# Reading mutations at a minibinder interface with ribosomal protein L14

The target was a putative ribosomal protein L14 from Parabasalia, possibly a single domain of it, and the starting design was an 81-residue minibinder.

Target sequence: MPFKQFVEIGRVALINFGELVDKLAIIVDIVDDKRVLIDVLEFDAPRQTIPIQRLKLTDYVAKIQRNAAPEAAKAAAKDFIKQFYESAWGKQVIARKNKAQMNDFQRFKYAQLEAKRDALVAKELNNH

Starting design: SWREVAPGVLEGRYRRGDGELRLILRLRDGDPRYELRTFRYGDRVKLFQRPLDLGIRSLRDVERRIDELDEFAAAIFDALQ

Here is the predicted structure of the unmutated complex.
């Protein structure tokens, strides 16, 4: 029975939908059976509610009090943020973020380098 | 032990050492079946990420399936340790 990841105060989770997608958060309170109160750990955002269905739970649970001060919650989660990004899942998230943040120029250069690697060498680099 | 603590709400209490687990089954909205969403461990409320449908419609169903529920509770205790 895989009961490893409950929704609970102190649980670190990855936001899986919306404007804060792929940001880590910590649950600081349970509002009801559909929503929790979170602090976003990697972005300056106000403490806010979020539907539980928009979270992917991690195995990390920080020991914090209900409605802990934002500074205390972030401090308690600091080592778990590091551990998350060292994990296989965290590395996949980093890779996805790097692709998504590639600007149009970088995408163009990357496509040129791949094409040059297959057929031609070096000439595409002079376009950039 | 299980009891109806409010209309449409069943509660099962389990103890292991100094830990107390309370499983809360509530009637599904628009459906006579209960679902397990919320549990308490000591003073803390915890949720399953998704409501669980155990196929229970009454306290009699709980009693009929008590061995399965006891195993379920034990698995939750294991996960909390």
């Amino acid at each position: 029975m895989p009961f490893k990841q409950f929704v609970e105060i102190g649980r670190v989770a990855l936001i899986n939908f919306g404007e804060l997608v792929d940001k880590l958060a910590i649950i600081v309170d349970i509002v009801d059976d559909k929503r929790v109160l979170i602090d976003v750990l990697e972005f300056d955002a106000p403490r806010q509610t979020i539907p539980i269905q928009r979270l992917k739970l991690t195995d990390y649970v920080a020991k914090i009090q209900r409605n802990a001060a934002p500074e205390a919650a972030k401090a308690a989660a600091k080592d778990f943020i590091k551990q998350f990004y060292e994990s296989a899942w965290g590395k996949q998230v980093i890779a996805r973020k790097n692709k998504a943040q590639m600007n149009d120029f970088q995408r163009f250069k990357y496509a040129q380098l791949e094409a040059k690697r297959d057929a031609l060498v070096a000439k595409e680099l002079n376009n950039h | 032990s299980w009891r109806e603590v409010a209309p449409g709400v069943l509660e099962g209490r389990y103890r292991r050492g100094d830990g107390e687990l309370r499983l809360i089954l509530r009637l599904r909205d628009g459906d006579p079946r209960y679902e397990l969403r919320t549990f308490r461990y000591g003073d803390r409320v915890k949720l399953f990420q998704r409501p669980l449908d155990l196929g229970i419609r009454s306290l009699r169903d709980v009693e009929r399936r008590i061995d399965e529920l006891d195993e379920f509770a034990a698995a939750i205790f294991d996960a909390l340790q």

The binder's fifth strand lay along the target's N-terminal loop, where binder L47 paired its backbone with target V7 and binder K46 formed a salt bridge with target E8. Binder F39, F48 and one face of the helix gathered around the target's F3 and F6, while binder R37, R44 and Q49 hydrogen-bonded to the target's backbone.

All structures and outcomes here came from a structure prediction model, and no binding was measured. Each design was made from, and compared with, the best one so far: the incumbent.

## Design 1: R37Q/Q49E/F72M/A79K

The binder's loop residues R37 and Q49 hydrogen-bonded to the backbones of target D33 and L55, respectively. On the helix, F72 touched target M1 and F3, and A79 touched target F3 and F6.

The mutant was expected to be a much weaker binder. The model could not place it reliably, so its contacts were unknown. Lost hydrogen bonds or a lysine among aromatic rings could have been responsible, but the mutations could not be judged separately.

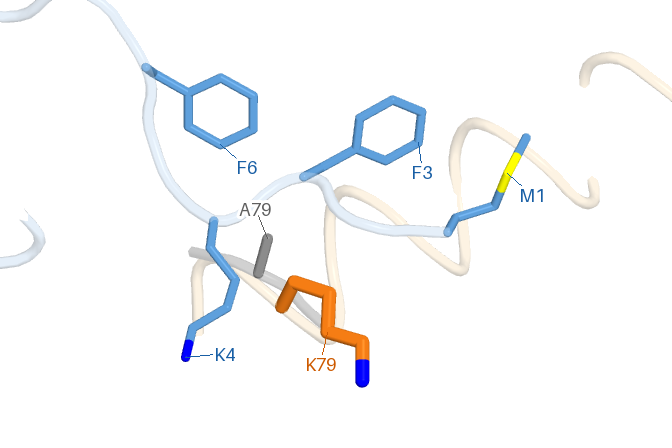
A79K overlaid on the earlier pose, with the old side chain gray, the new one orange and target M1, F3, K4 and F6 blue. Only one of the repeated predictions is pictured each time, with dashes for its possible hydrogen bonds; the text counts only contacts that most of the models share.

## Design 2: F39Y/R50Y/A75I/I76P

Binder F39, on the fourth strand, rested against target F6, while loop residue R50 had no consistent partner. In the helix, A75 met target M1 and F3, and I76 met F3.

A much weaker binder was expected here, and no dependable arrangement emerged. Proline was a plausible suspect, since it lacks the backbone NH that a helix relies on, though it was not tested alone.

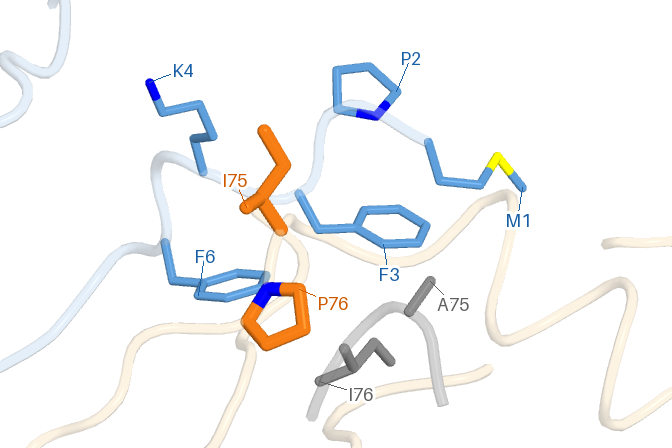
A75I/I76P overlaid on the earlier pose, near target M1, F3 and F6.

## Design 3: F39Y/F48Q/L52T/F72L

These mutations surrounded the target's N-terminal phenylalanines. Binder F39 touched target F6, F48 touched both F3 and F6, L52 grazed F3, and F72 covered M1 and F3.

This combination was expected to bind far more weakly, and its position on the target was uncertain. Three of the mutations added polar groups around an oily patch, which may have made it costlier to bury.

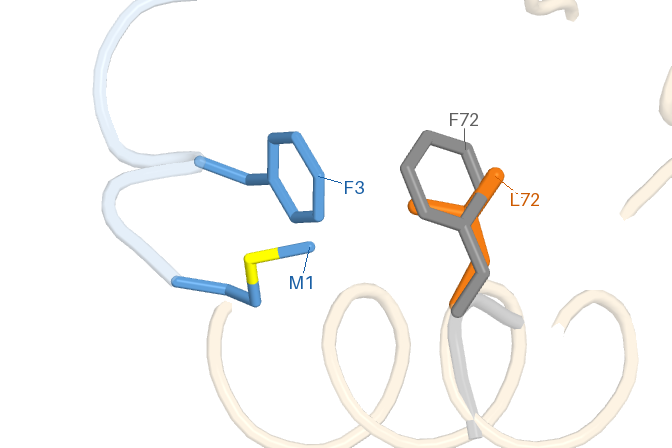
F72L overlaid on the earlier pose, beside target M1 and F3.

## Design 4: Q49E

Here binder Q49 was mutated alone. Its amide hydrogen-bonded to the backbone of target L55, and it also leaned on target L57.

The result was expected to be a much weaker binder, with no trustworthy pose. Glutamate resembles glutamine in shape but cannot donate a hydrogen bond to a backbone carbonyl, which may have mattered while the interface used that bond. This mutation could have sufficed to explain design 1.

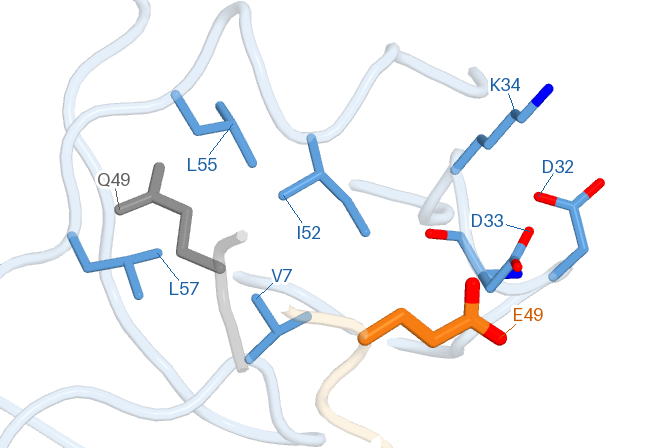
Q49E overlaid on the earlier pose, with target I52, L55 and L57 among the residues drawn.

## Design 5: F72V

Binder F72 presented a large ring from the helix to target M1 and F3. Valine kept the position hydrophobic but made it smaller.

This design was expected to be a stronger binder and became the incumbent. V72 kept F3 and gave up M1, while binder Q49 gained contact with target I52 and a hydrogen bond to its backbone. Removing the ring may have let the binder settle differently.

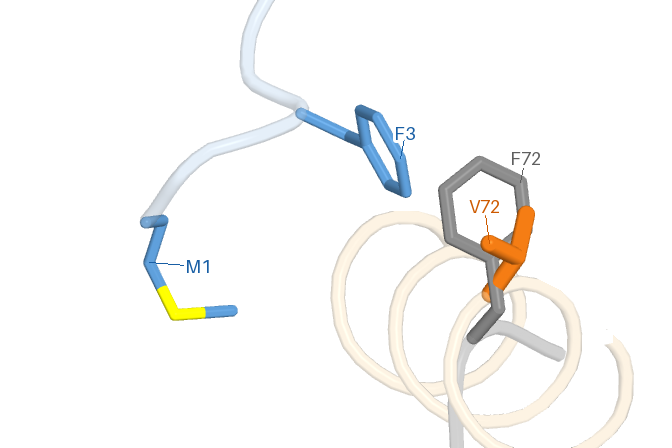
F72V beside target M1 and F3.

## Design 6: F48L

Binder F48, in the loop after the fifth strand, lay against target F3 and F6. Leucine offered a smaller, nonaromatic side chain.

The mutant was expected to bind more strongly, so F48L was carried forward with F72V. L48 still touched both rings, although binder Q49 lost its links to target I52 and binder L52 drew away from target F3. Leucine may have fitted the rings more comfortably, but the contacts alone did not explain the gain.

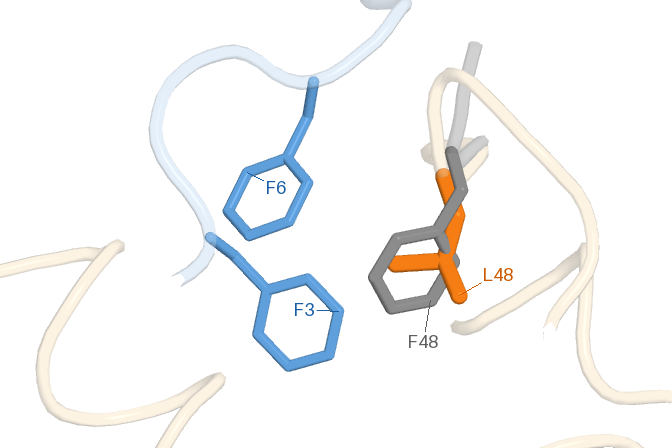
F48L against target F3 and F6.

## Design 7: V45L

On the binder's fifth strand, V45 only just reached target I30. Leucine lengthened it by a carbon.

Expected binding was essentially unchanged, and the incumbent stayed. L45 did make fuller contact with I30, but that extra hydrophobic contact apparently counted for little.

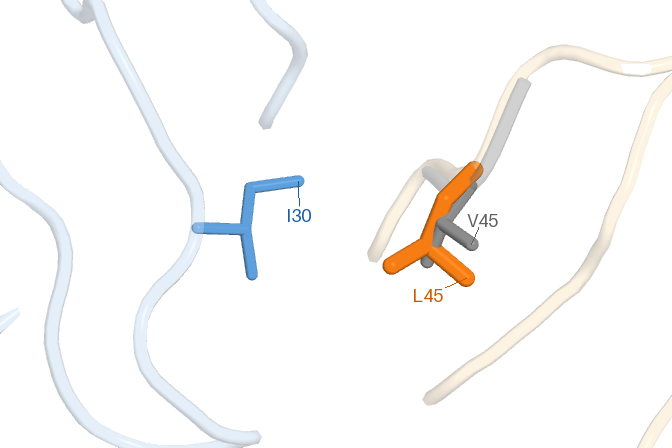
V45L beside target I30.

## Design 8: R26K/V45L/Q49E/A75L

Binder R26, on the third strand, had no regular target contact, and V45 skimmed target I30. Q49 by now only rested against target L57, and helix residue A75 touched target F3.

Together, these mutations were expected to give a stronger binder, and all four entered the incumbent. K26 brushed target D33, L45 settled against I30, E49 kept L57, and L75 kept F3. Binder L52 also regained target F3.

Fuller burial of F3 may have helped, but no single mutation could be credited. Q49E, so costly in design 4, was probably tolerable because the glutamine had already lost its backbone hydrogen bonds.

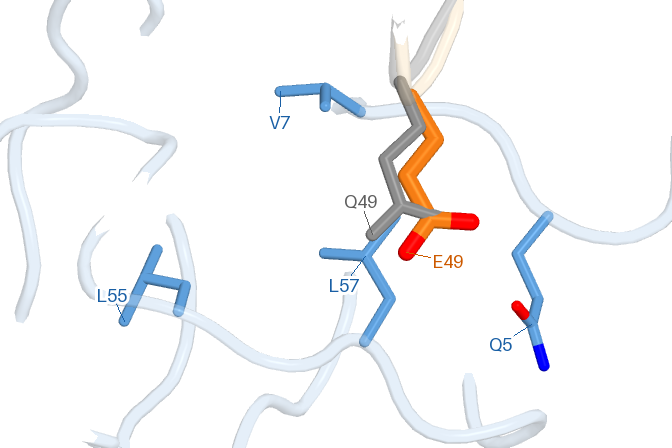
Q49E with target Q5, V7, L55 and L57.

## Design 9: E35R

The binder's loop residue E35 sat close to target D33, putting two negative charges together. Arginine reversed the binder's charge there.

The mutant was expected to be a far weaker binder and could not be docked with confidence. The known contacts did not explain this. The target's neighboring K34 or the binder's own R37 might have disfavored another positive charge.

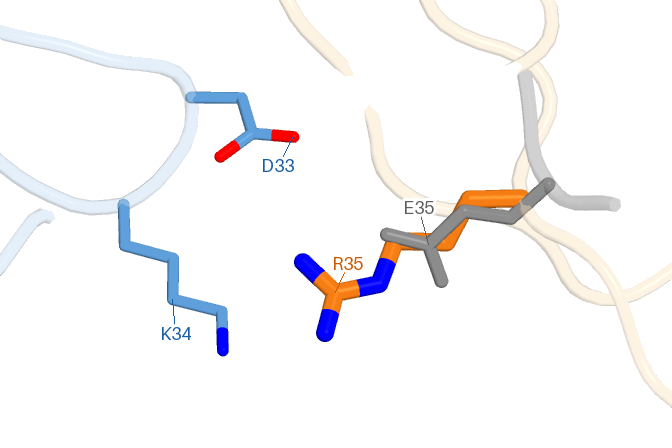
E35R overlaid on the earlier pose, near target D33 and K34.

## Design 10: L47V

Binder L47, on the fifth strand, paired its backbone with target V7 and set its side chain against target V7, I30 and D33. Valine was shorter and branched nearer the backbone.

Binding was expected to be much weaker. V47 kept the backbone pairing and touched V7 and I30, but exchanged D33 for target I52, while binder T38 came against D33. The shift suggested that leucine's length and shape helped seat the strand.

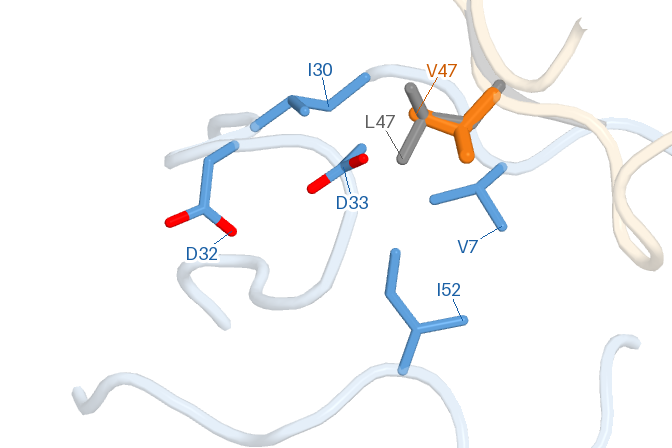
L47V among target V7, I30, D32, D33 and I52.

## Design 11: R44L

Binder R44, on the fifth strand, had originally hydrogen-bonded to the backbone of target I64, but had no lasting target contact in the incumbent.

With leucine there, a much weaker binder was expected, and the model found no convincing placement. Direct contacts offered no explanation. The arginine may have contributed through longer-range attraction to target E8, or by supporting the binder's own fold.

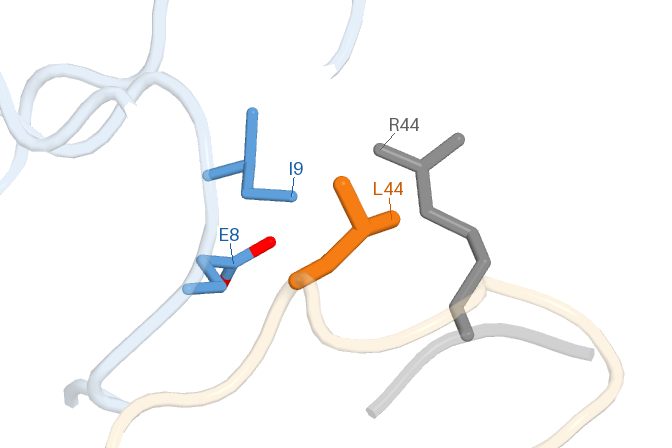
R44L overlaid on the earlier pose, near target E8 and I9.

## Design 12: I76A

Binder I76 projected from the helix onto target F3. Alanine cut it back to a methyl group.

This design was expected to be a much weaker binder. A76 still touched F3, but binder L52 lost that ring and binder E35 moved away from target D33. The smaller side chain probably left the cluster around F3 underfilled, even though alanine suits helices well.

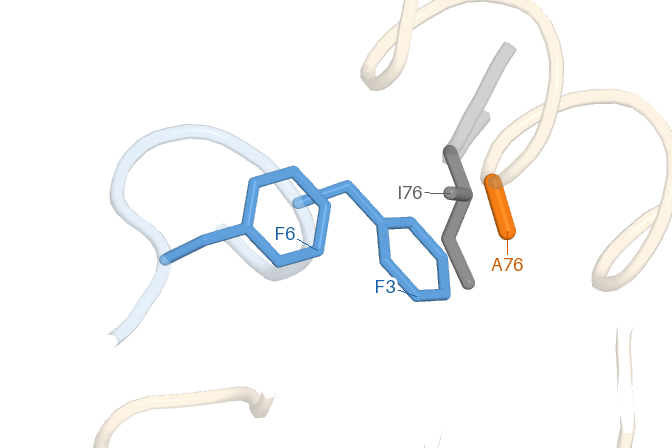
I76A near target F3 and F6.

## Design 13: I76V

Binder I76, against target F3, was next trimmed by just one carbon, keeping its branched shape.

The expectation was again a far weaker binder. V76 remained in contact with F3, while binder L52 lost it, as in design 12. Both results suggested that isoleucine's full size helped hold the ring where its other partners could reach it.

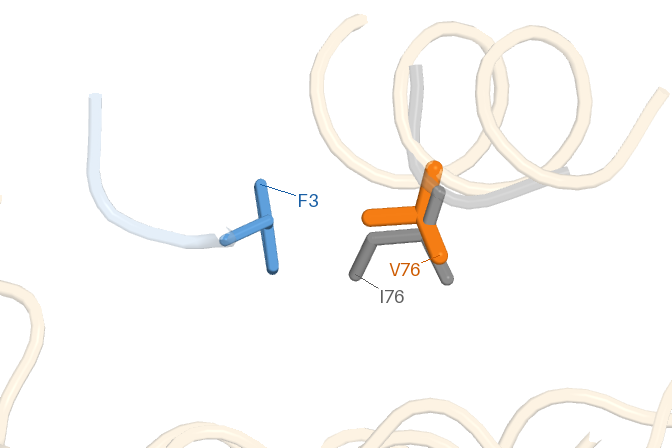
I76V beside target F3, with the old binder overlaid on the new pose.

## Design 14: F39I/L47M/V72F/D78E

Binder F39 touched target F6, L47 held the strand against target V7, I30 and D33, and V72 touched target F3. Helix residue D78 had no persistent partner on the target.

The four mutations were expected to weaken binding greatly, and the pose was unresolved. Restoring F72 undid an earlier gain, and position 47 had already proved sensitive, but their shares of the loss were unknown.

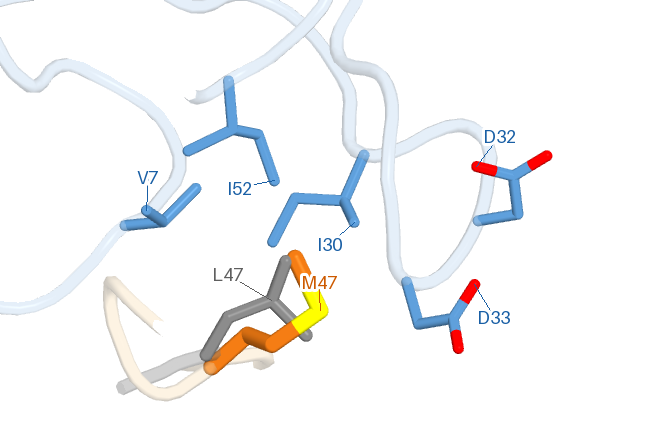
L47M among target V7, I30, D32, D33 and I52.

## Design 15: F39V/K46W/A79I/L80V

Binder F39 and L80 touched target F6, and A79 touched both F3 and F6. K46 supplied the salt bridge to target E8.

This variant was expected to be a much weaker binder, with no reliable fit to the target. Tryptophan could not form the salt bridge, and the other mutations reshaped the surroundings of F6. Either change could have contributed.

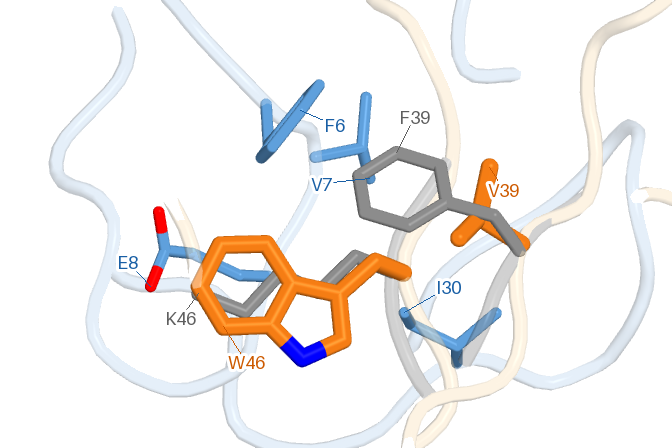
K46W/F39V near target F6, V7, E8 and I30.

## Design 16: R37A

The binder's loop residue R37 hydrogen-bonded to the backbone of target D33 and lay against target D33 and I52. Alanine removed most of the side chain.

Much weaker binding was expected, and the placement became uncertain. Arginine probably served twice here, donating a hydrogen bond at its tip and offering a long stem for contact.

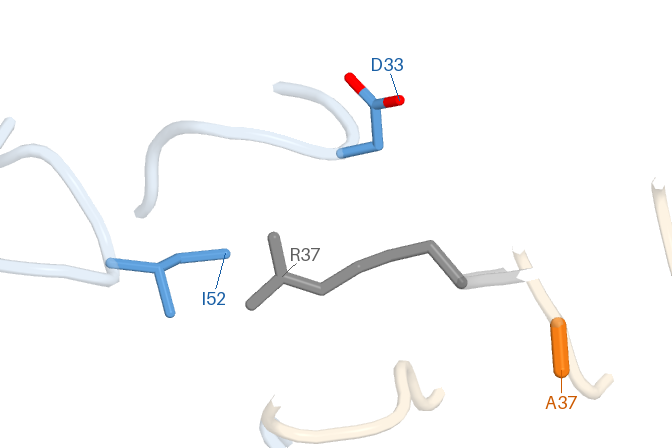
R37A beside target D33 and I52.

## Design 17: L45V

Binder L45 rested against target I30. This mutation restored the original valine.

The design was expected to be neither a stronger nor a weaker binder, so L45 stayed. V45 made only glancing contact with I30. Together with design 7, this suggested that the gain in design 8 came from its other mutations.

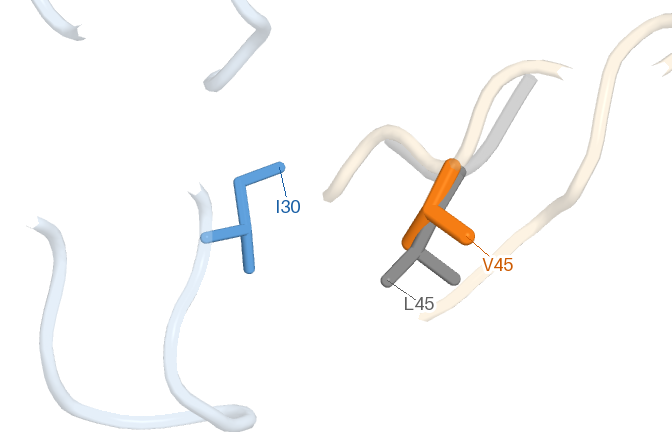
L45V beside target I30.

## Design 18: L47G

Glycine removed the side chain with which binder L47 met target V7, I30 and D33, leaving the backbone groups that paired with V7.

A far weaker binder was expected, and no credible pose was found. Losing the hydrophobic contact and making the strand more flexible probably both hurt.

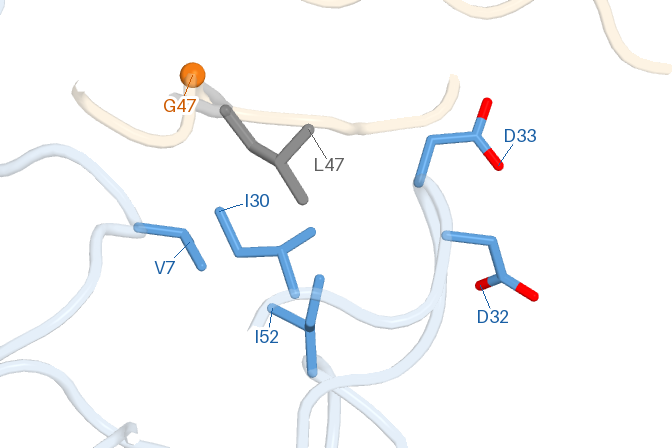
L47G overlaid on the earlier pose, among target V7, I30, D32, D33 and I52.

## The resulting design and what the target favored

Design 8 was the best overall, carrying R26K/V45L/F48L/Q49E/F72V/A75L. Its interface was predicted with confidence, and it was expected to be a much stronger binder than the starting design.

Final design: SWREVAPGVLEGRYRRGDGELRLILKLRDGDPRYELRTFRYGDRLKLLERPLDLGIRSLRDVERRIDELDEVAALIFDALQ

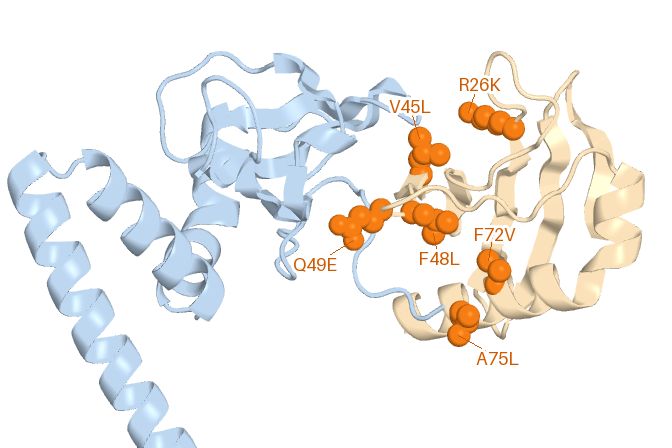
The whole final complex, with the target pale blue, the binder pale orange and the side chains that differ from the start as orange spheres.

The predictions favored a fitted hydrophobic cradle for target F3 and F6, formed by binder F39, L48, L52, V72, L75, I76, A79 and L80. Size preferences were local: leucine at 48 and valine at 72 outperformed phenylalanine, whereas 76 needed isoleucine's bulk.

They also favored leucine at binder position 47, paired with target V7 and reaching I30, and arginine at 37, bonded to the backbone of target D33. Binder K46 retained its salt bridge to target E8, though it was never mutated alone. Position 45 accepted valine or leucine, and 49 accepted glutamate only in a background where its hydrogen bonds were already gone.

The changes to avoid, on these predictions, were shortening binder R37, L47 or I76, reversing the charge of E35, and replacing R44 with leucine, however dispensable those last two residues looked from their contacts.